# Side-chain swaps in a minibinder for a ketosteroid isomerase-like protein

The target is a ketosteroid isomerase-like protein from Actinomycetota.

Target sequence: MASMNDNIKTVEAIYDAFGRADVGFIVDQLTDDVDWSSVSELPIAPWHGARHGTAEVQTFFQQLAETITVTEFTPLSFASNDTDVMTIVRFSSTSIRTGKSGTMELHHWWRFRDGKVYHYRGTEDTALAAQLLTD

Starting binder sequence: QSSYPEDLEKLSFERLKNILKMSGLLPPELIDNASEEKLKELRKIYVAKVEDGVDQEETTKRYKEVLES

Modelled complex:
Amino acid sequence: MASMNDNIKTVEAIYDAFGRADVGFIVDQLTDDVDWSSVSELPIAPWHGARHGTAEVQTFFQQLAETITVTEFTPLSFASNDTDVMTIVRFSSTSIRTGKSGTMELHHWWRFRDGKVYHYRGTEDTALAAQLLTD
Amino acid sequence: QSSYPEDLEKLSFERLKNILKMSGLLPPELIDNASEEKLKELRKIYVAKVEDGVDQEETTKRYKEVLES
């Protein structure tokens, strides 16, 4: 049985697991058929775009790790309703290829069904991402 | 415009460990505790995946064989 408090705690646990590179834990919180997207109109970064199911979500995390070093990941704000958790996260990274660094605020939308995430949308400053990833 | 280092055979062990842990397919503690000799073998497997297109299931099997040897 899940509540708004339980869903916020799940997102907090996902963020803690991200900080320790425990993607197995993160994937365990998702439905098998999760609809996961890091939103960008253009294919600016390898982690952008729609992914369906936990196997494809694993590639999101792997591609992120292959492209950037995360130097800060700080949840700033949480809001929720009965089924959703919305967050703002301060995110700093350095591009491995270019050496450029930047900081942005991420907006995450986590949607729950029976205590598991079935839908995730992340939006970010894609113009900054383009700047960091190109010479 | 590749996001990968130009020479993956020189990928640092710290970067390799993070990539492997972020795959979600391997126990993080086995990666963190892997010897330098195992890390060299894991790097070769990673390079084969990226450069030769070895699929993920076969790649994961090879990683586990090294970590459990």

All structures and binding effects here are computational predictions, not experimental measurements.

## Binder helix 1, its adjoining loop and helix 3

The affinity of the binder variant p.Gly24Met is estimated to be far lower than that of the reference, the best design so far and initially the starting binder. The loop glycine only grazes target Val23, Gly24 and Gln58, and with methionine the complex cannot be modeled reliably. The loop may need glycine's small size or backbone freedom.

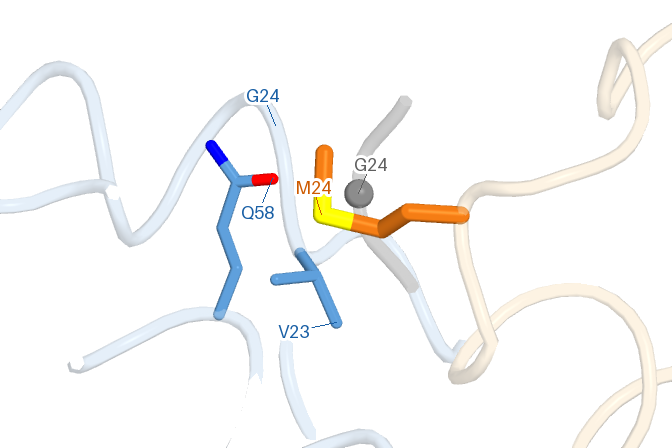
The p.Gly24Met swap near target Val23, Gly24 and Gln58, with the old side chain gray, the new one orange and target residues blue. Throughout, dashed lines are the polar contacts of just the one model drawn; the discussion ignores those that don't recur across predictions.

After p.Met22Arg, the binder likely binds much more loosely. Met22, in helix 1, rests against a hydrophobic patch of target Phe18, Ala21, Val23, Phe61 and Ala65. The arginine candidate has no dependable placement, plausibly because a charged group is costly to bury there.

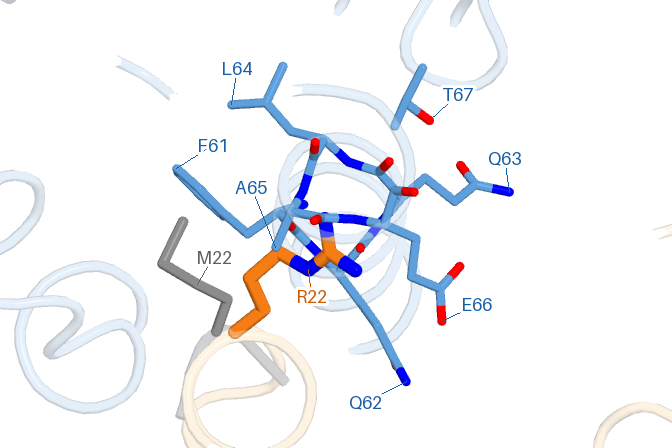
The p.Met22Arg swap, overlaid on the reference pose, near target Phe61, Gln62 and Ala65.

The p.Tyr46Lys candidate is predicted to bind less strongly than the reference. Tyr46, in helix 3, both lies against target Glu66 and hydrogen-bonds to it. Lysine could in principle pair with that glutamate, but no clear binding mode emerges, suggesting that positive charge cannot replace tyrosine's ring and hydroxyl.

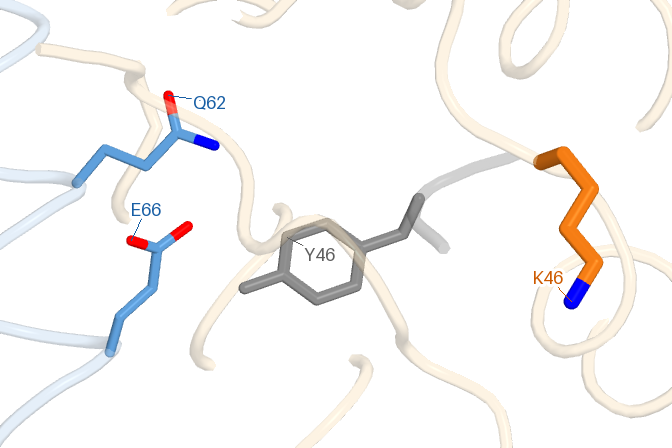
The p.Tyr46Lys swap, overlaid on the reference pose, near target Gln62 and Glu66.

## The flanks of helix 1

When modeled, p.Asn18Ala appears to impair binding severely. Binder Asn18 makes only glancing contact with target Ala21 and Ala65, yet the alanine candidate's position on the target is uncertain. These contacts do not explain so large a loss.

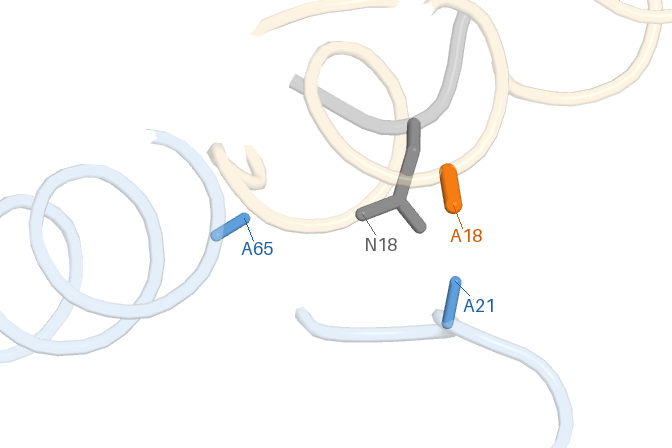
The p.Asn18Ala swap beside target Ala21 and Ala65.

For p.Ser23Asn, the predicted effect on binding is strongly unfavorable. Ser23 ends binder helix 1 and brushes target Gln58 and Gln62. Asparagine is also polar but is larger, and the model no longer settles on an interface, so space may be limited.

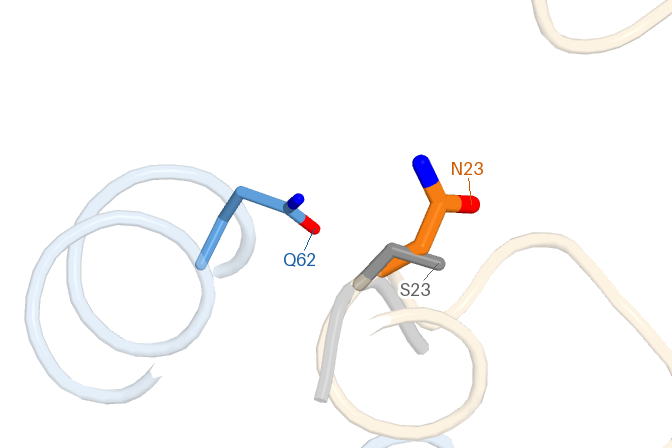
The p.Ser23Asn swap beside target Gln62.

The p.Ser23Glu variant's affinity is estimated to be far below that of the reference. Glutamate adds length and negative charge where serine lightly meets the two target glutamines, and no trustworthy complex results. Since neutral asparagine also loses, size is a simpler explanation than charge.

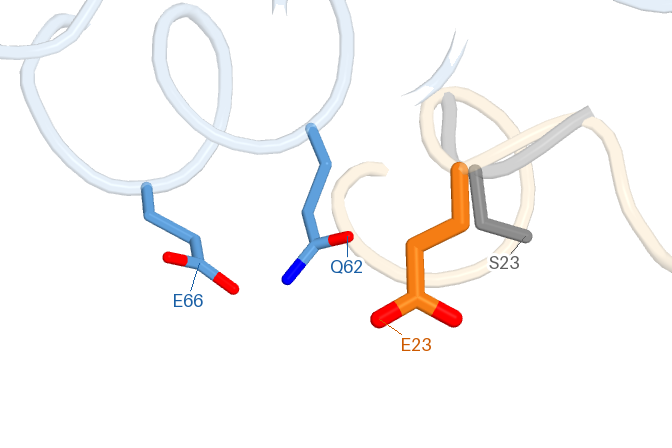
The p.Ser23Glu swap near target Gln62 and Glu66.

With p.Ser23Tyr, the binder likely binds far more weakly. Tyrosine retains a hydroxyl but carries it on a bulky ring, and the docking becomes uncertain. The result again suggests little room beside target Gln58 and Gln62.

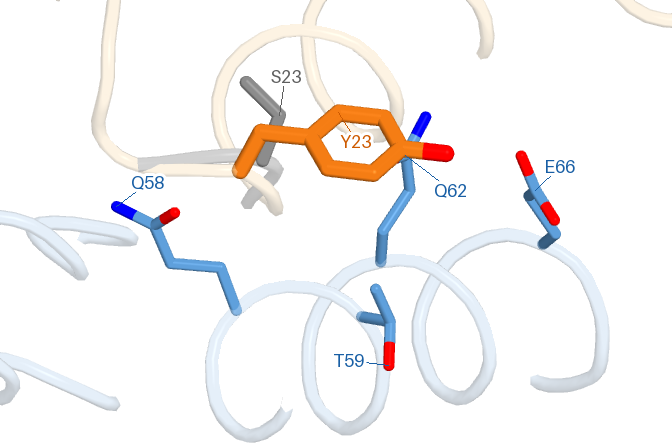
The p.Ser23Tyr swap, overlaid on the reference pose, near target Gln58, Thr59, Gln62 and Glu66.

The p.Lys21His candidate is expected to bind much less strongly than the reference. Binder Lys21 leans on target Ala21, presumably through the hydrocarbon part of its side chain. Histidine is shorter and stiffer and may not reproduce that fit; its interface cannot be assigned with confidence.

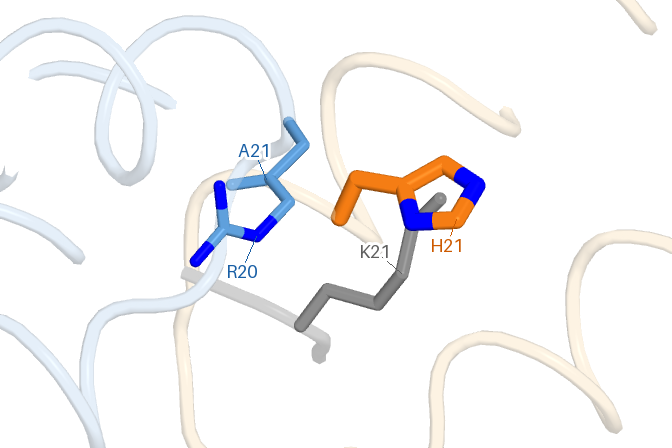
The p.Lys21His swap near target Arg20 and Ala21.

## The target's hydrophobic patch and Glu66

In the model, p.Met22Thr appears to weaken binding sharply. Threonine is short, branched and partly polar, and probably cannot cover the patch around target Phe18 and Phe61 as methionine does. No credible complex is obtained.

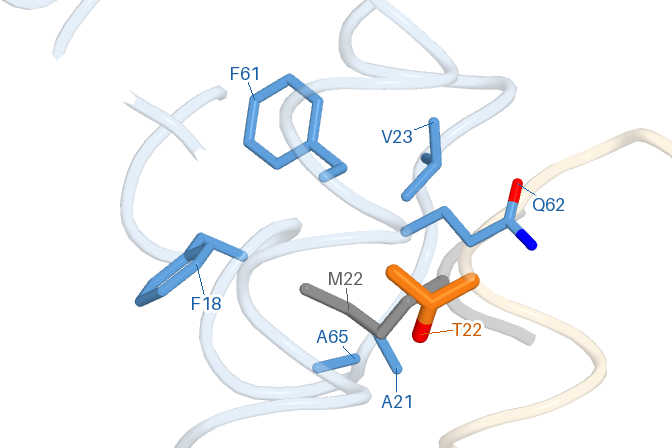
The p.Met22Thr swap among target Phe18, Ala21, Val23, Phe61, Gln62 and Ala65.

The computed verdict on p.Met22Ile is strongly unfavorable. Isoleucine preserves hydrophobicity but branches next to the backbone, and the candidate finds no well-defined seat on the target. The patch seems to select for shape as well as nonpolar character.

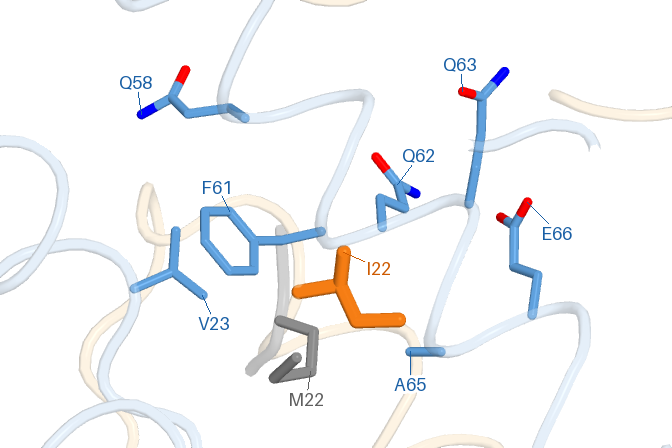
The p.Met22Ile swap, overlaid on the reference pose, near target Val23, Phe61 and Ala65.

The estimated affinity of p.Tyr46Phe is far lower than that of the reference. Phenylalanine keeps the ring but lacks the hydroxyl that bonds to target Glu66, and the binding geometry becomes unreliable. Together with the lysine result, this suggests that tyrosine's precisely placed hydrogen bond matters.

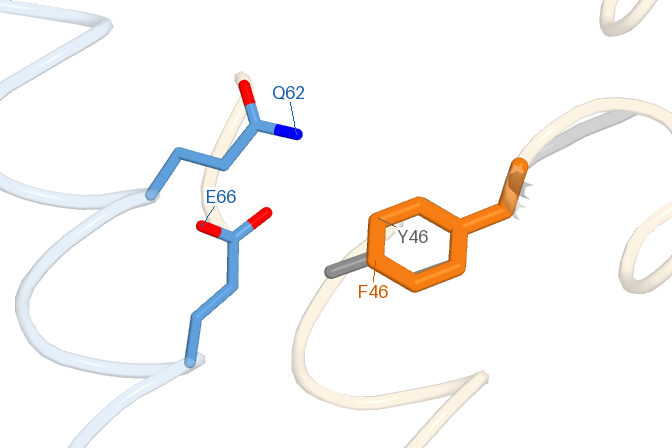
The p.Tyr46Phe swap, overlaid on the reference pose, near target Gln62 and Glu66.

After p.Met22Ala, binding is likely much looser. Alanine suits a helix, but its methyl group presumably leaves most of the target's hydrophobic patch uncovered. The prediction yields no stable arrangement of the partners.

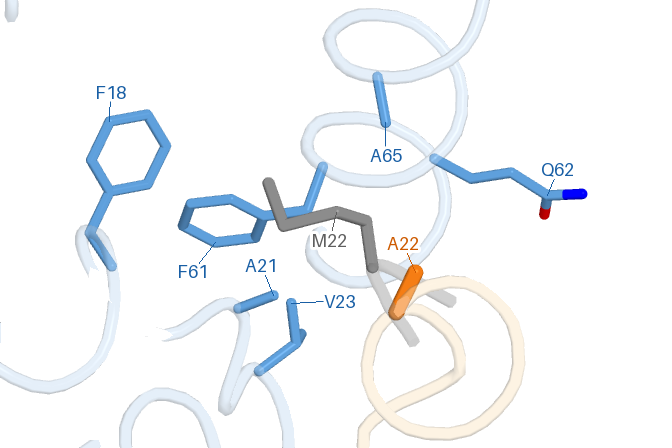
The p.Met22Ala swap among target Phe18, Ala21, Val23, Phe61, Gln62 and Ala65.

## Helix 4 and the binder's N-terminus

The p.Gln56Arg candidate is predicted to bind far more strongly than the reference. In helix 4, Gln56 hydrogen-bonds to target Gln62, whereas arginine bonds to target Gln58. Elsewhere, binder Pro28 gains contact with target Asp22, and the salt bridge between binder Lys49 and target Glu66 is lost. Arginine's reach and multiple hydrogen-bond donors probably suit this glutamine-rich surface. The swap is kept, and this candidate becomes the reference.

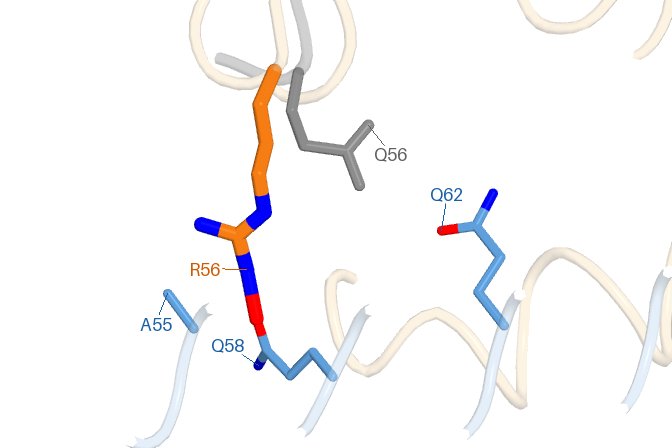
The p.Gln56Arg swap near target Ala55, Gln58 and Gln62.

Modeling p.Gln1Met indicates greatly impaired binding. Gln1, in the binder's N-terminal loop, has no persistent target contact in the reference, yet the methionine candidate cannot be placed with confidence. The contacts offer no explanation.

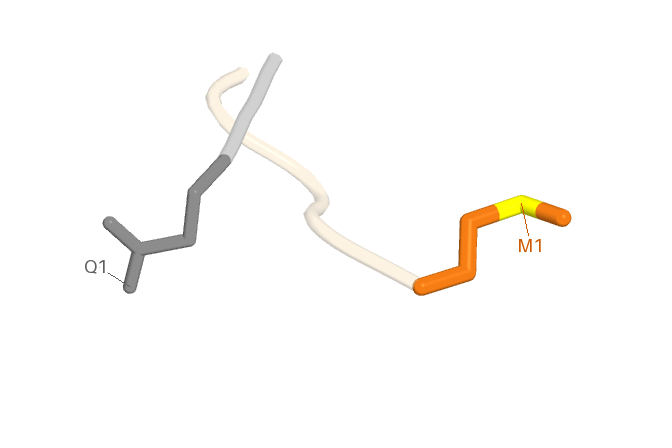
The p.Gln1Met swap, overlaid on the reference pose, with no target residue close enough to be drawn.

## The binder face along target Gln58 to Glu66

For p.Met22Leu, the prediction is strongly unfavorable. In the current reference, Met22 lies against target Phe18, Ala21, Phe61 and Ala65 and forms a backbone-to-backbone hydrogen bond with target Gln62. Leucine is similar in size and hydrophobicity, but gives no convincing complex. Methionine's flexible, unbranched chain seems to be what fits.

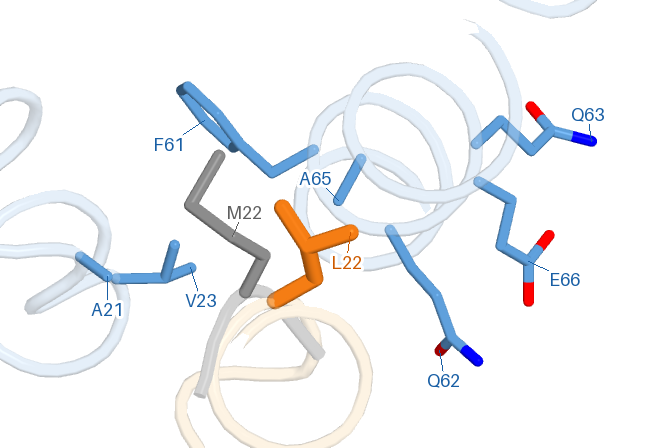
The p.Met22Leu swap, overlaid on the reference pose, near target Ala21, Val23, Phe61 and Ala65.

The p.Gly24Leu variant's affinity is estimated to be lower than that of the reference. The backbone of binder Gly24 now hydrogen-bonds to target Gln58; leucine loses this bond and only skims target Val23. Neighboring binder Leu25 gains contacts with target Val23, Val27 and Gln58, which apparently do not compensate. As with methionine, a side chain here may disturb the loop's shape.

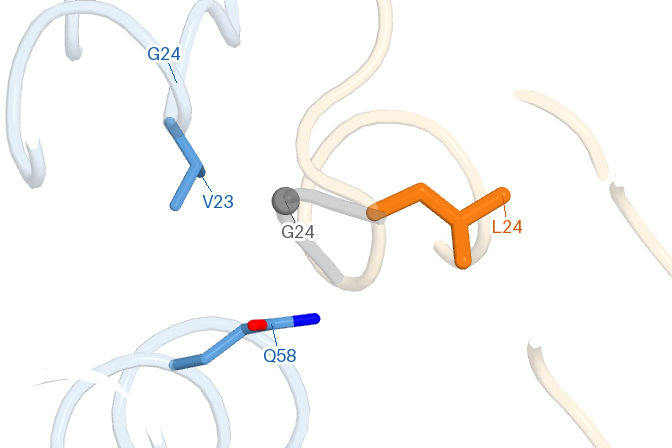
The p.Gly24Leu swap near target Val23, Gly24 and Gln58.

After p.Ile19Arg, the binder likely holds the target much more loosely. Ile19, in helix 1, sits against target Ala65 and Glu66. Although arginine complements the glutamate's charge, the bound arrangement is poorly defined, suggesting that compact nonpolar packing matters more here.

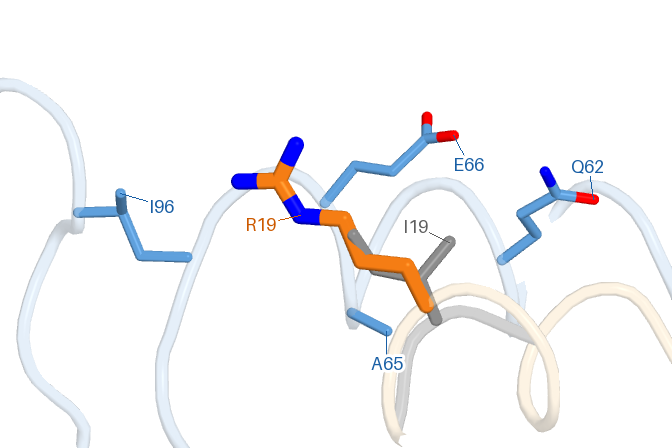
The p.Ile19Arg swap, overlaid on the reference pose, near target Gln62, Ala65, Glu66 and Ile96.

The p.Lys49His candidate is expected to bind more strongly than the reference. Lys49, in helix 3, has already lost its salt bridge, and both it and histidine make only marginal contact with target Gln62. Binder Arg56, however, gains contact with target Thr59 and a hydrogen bond to target Gln62. The benefit may be indirect, with a shorter, mostly neutral neighbor letting the arginine settle. This swap joins p.Gln56Arg in the reference.

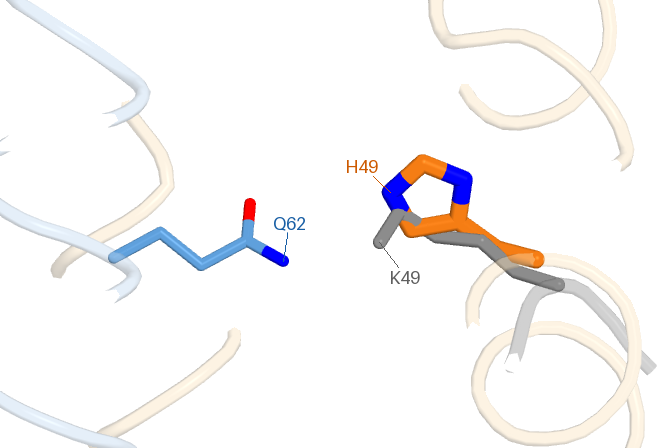
The p.Lys49His swap beside target Gln62.

Modeled on this updated reference, p.Met22Thr again appears to impair binding severely. Methionine still covers target Phe18, Ala21, Phe61 and Ala65, while threonine leaves the binder's placement unresolved. The added Arg56 contacts seemingly cannot offset a poorly filled patch.

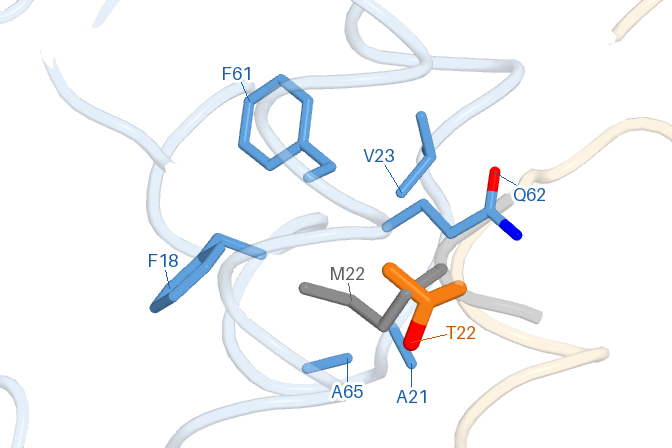
The p.Met22Thr swap in the updated reference, among target Phe18, Ala21, Val23, Phe61, Gln62 and Ala65.

## The resulting interface

The best design overall is p.Lys49His/p.Gln56Arg. It is predicted to bind far better than the starting binder, and its interface is modeled with confidence.

Final binder sequence: QSSYPEDLEKLSFERLKNILKMSGLLPPELIDNASEEKLKELRKIYVAHVEDGVDREETTKRYKEVLES

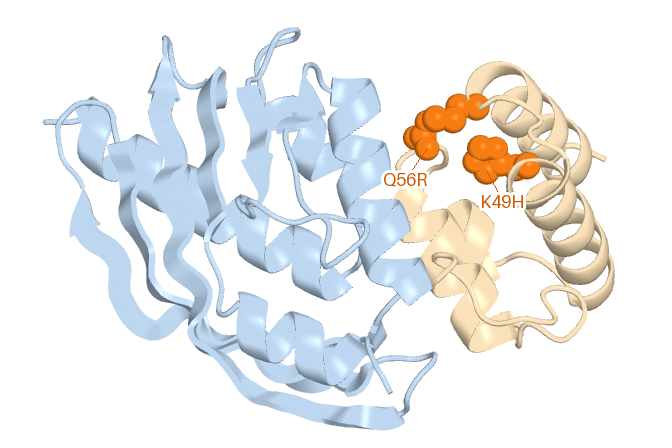
The whole final complex, with the target pale blue, the binder pale orange and the side chains that differ from the start as orange spheres.

The predictions favor an unbranched, flexible, hydrophobic side chain on the target patch of Phe18, Ala21, Phe61 and Ala65. Binder Met22 supplies it, and the smaller, branched and charged replacements tried all fare much worse. Around target Ala65 and Glu66, they favor nonpolar packing from binder Ile19 and a ring with a hydrogen-bonding hydroxyl from binder Tyr46. Placing positive charge at either position is disfavored, despite the nearby glutamate.

Along target Gln58, Thr59 and Gln62, the models prefer a long hydrogen-bond donor, binder Arg56, accompanied by histidine rather than lysine at position 49. They also favor keeping the end of helix 1 and its loop small, with Ser23 against target Gln62 and the Gly24 backbone bonded to target Gln58; added bulk is best avoided at both.

At the edges, binder Lys21 meets target Ala21 and is preferred to histidine. Binder Arg15 and Pro28 touch target Ile96 and Asp22, respectively, but are untested. The predictions also favor retaining binder Asn18 and Gln1, the latter touching target Arg97 in the final model, so sparse contact should not be taken to mean that a position is free to change.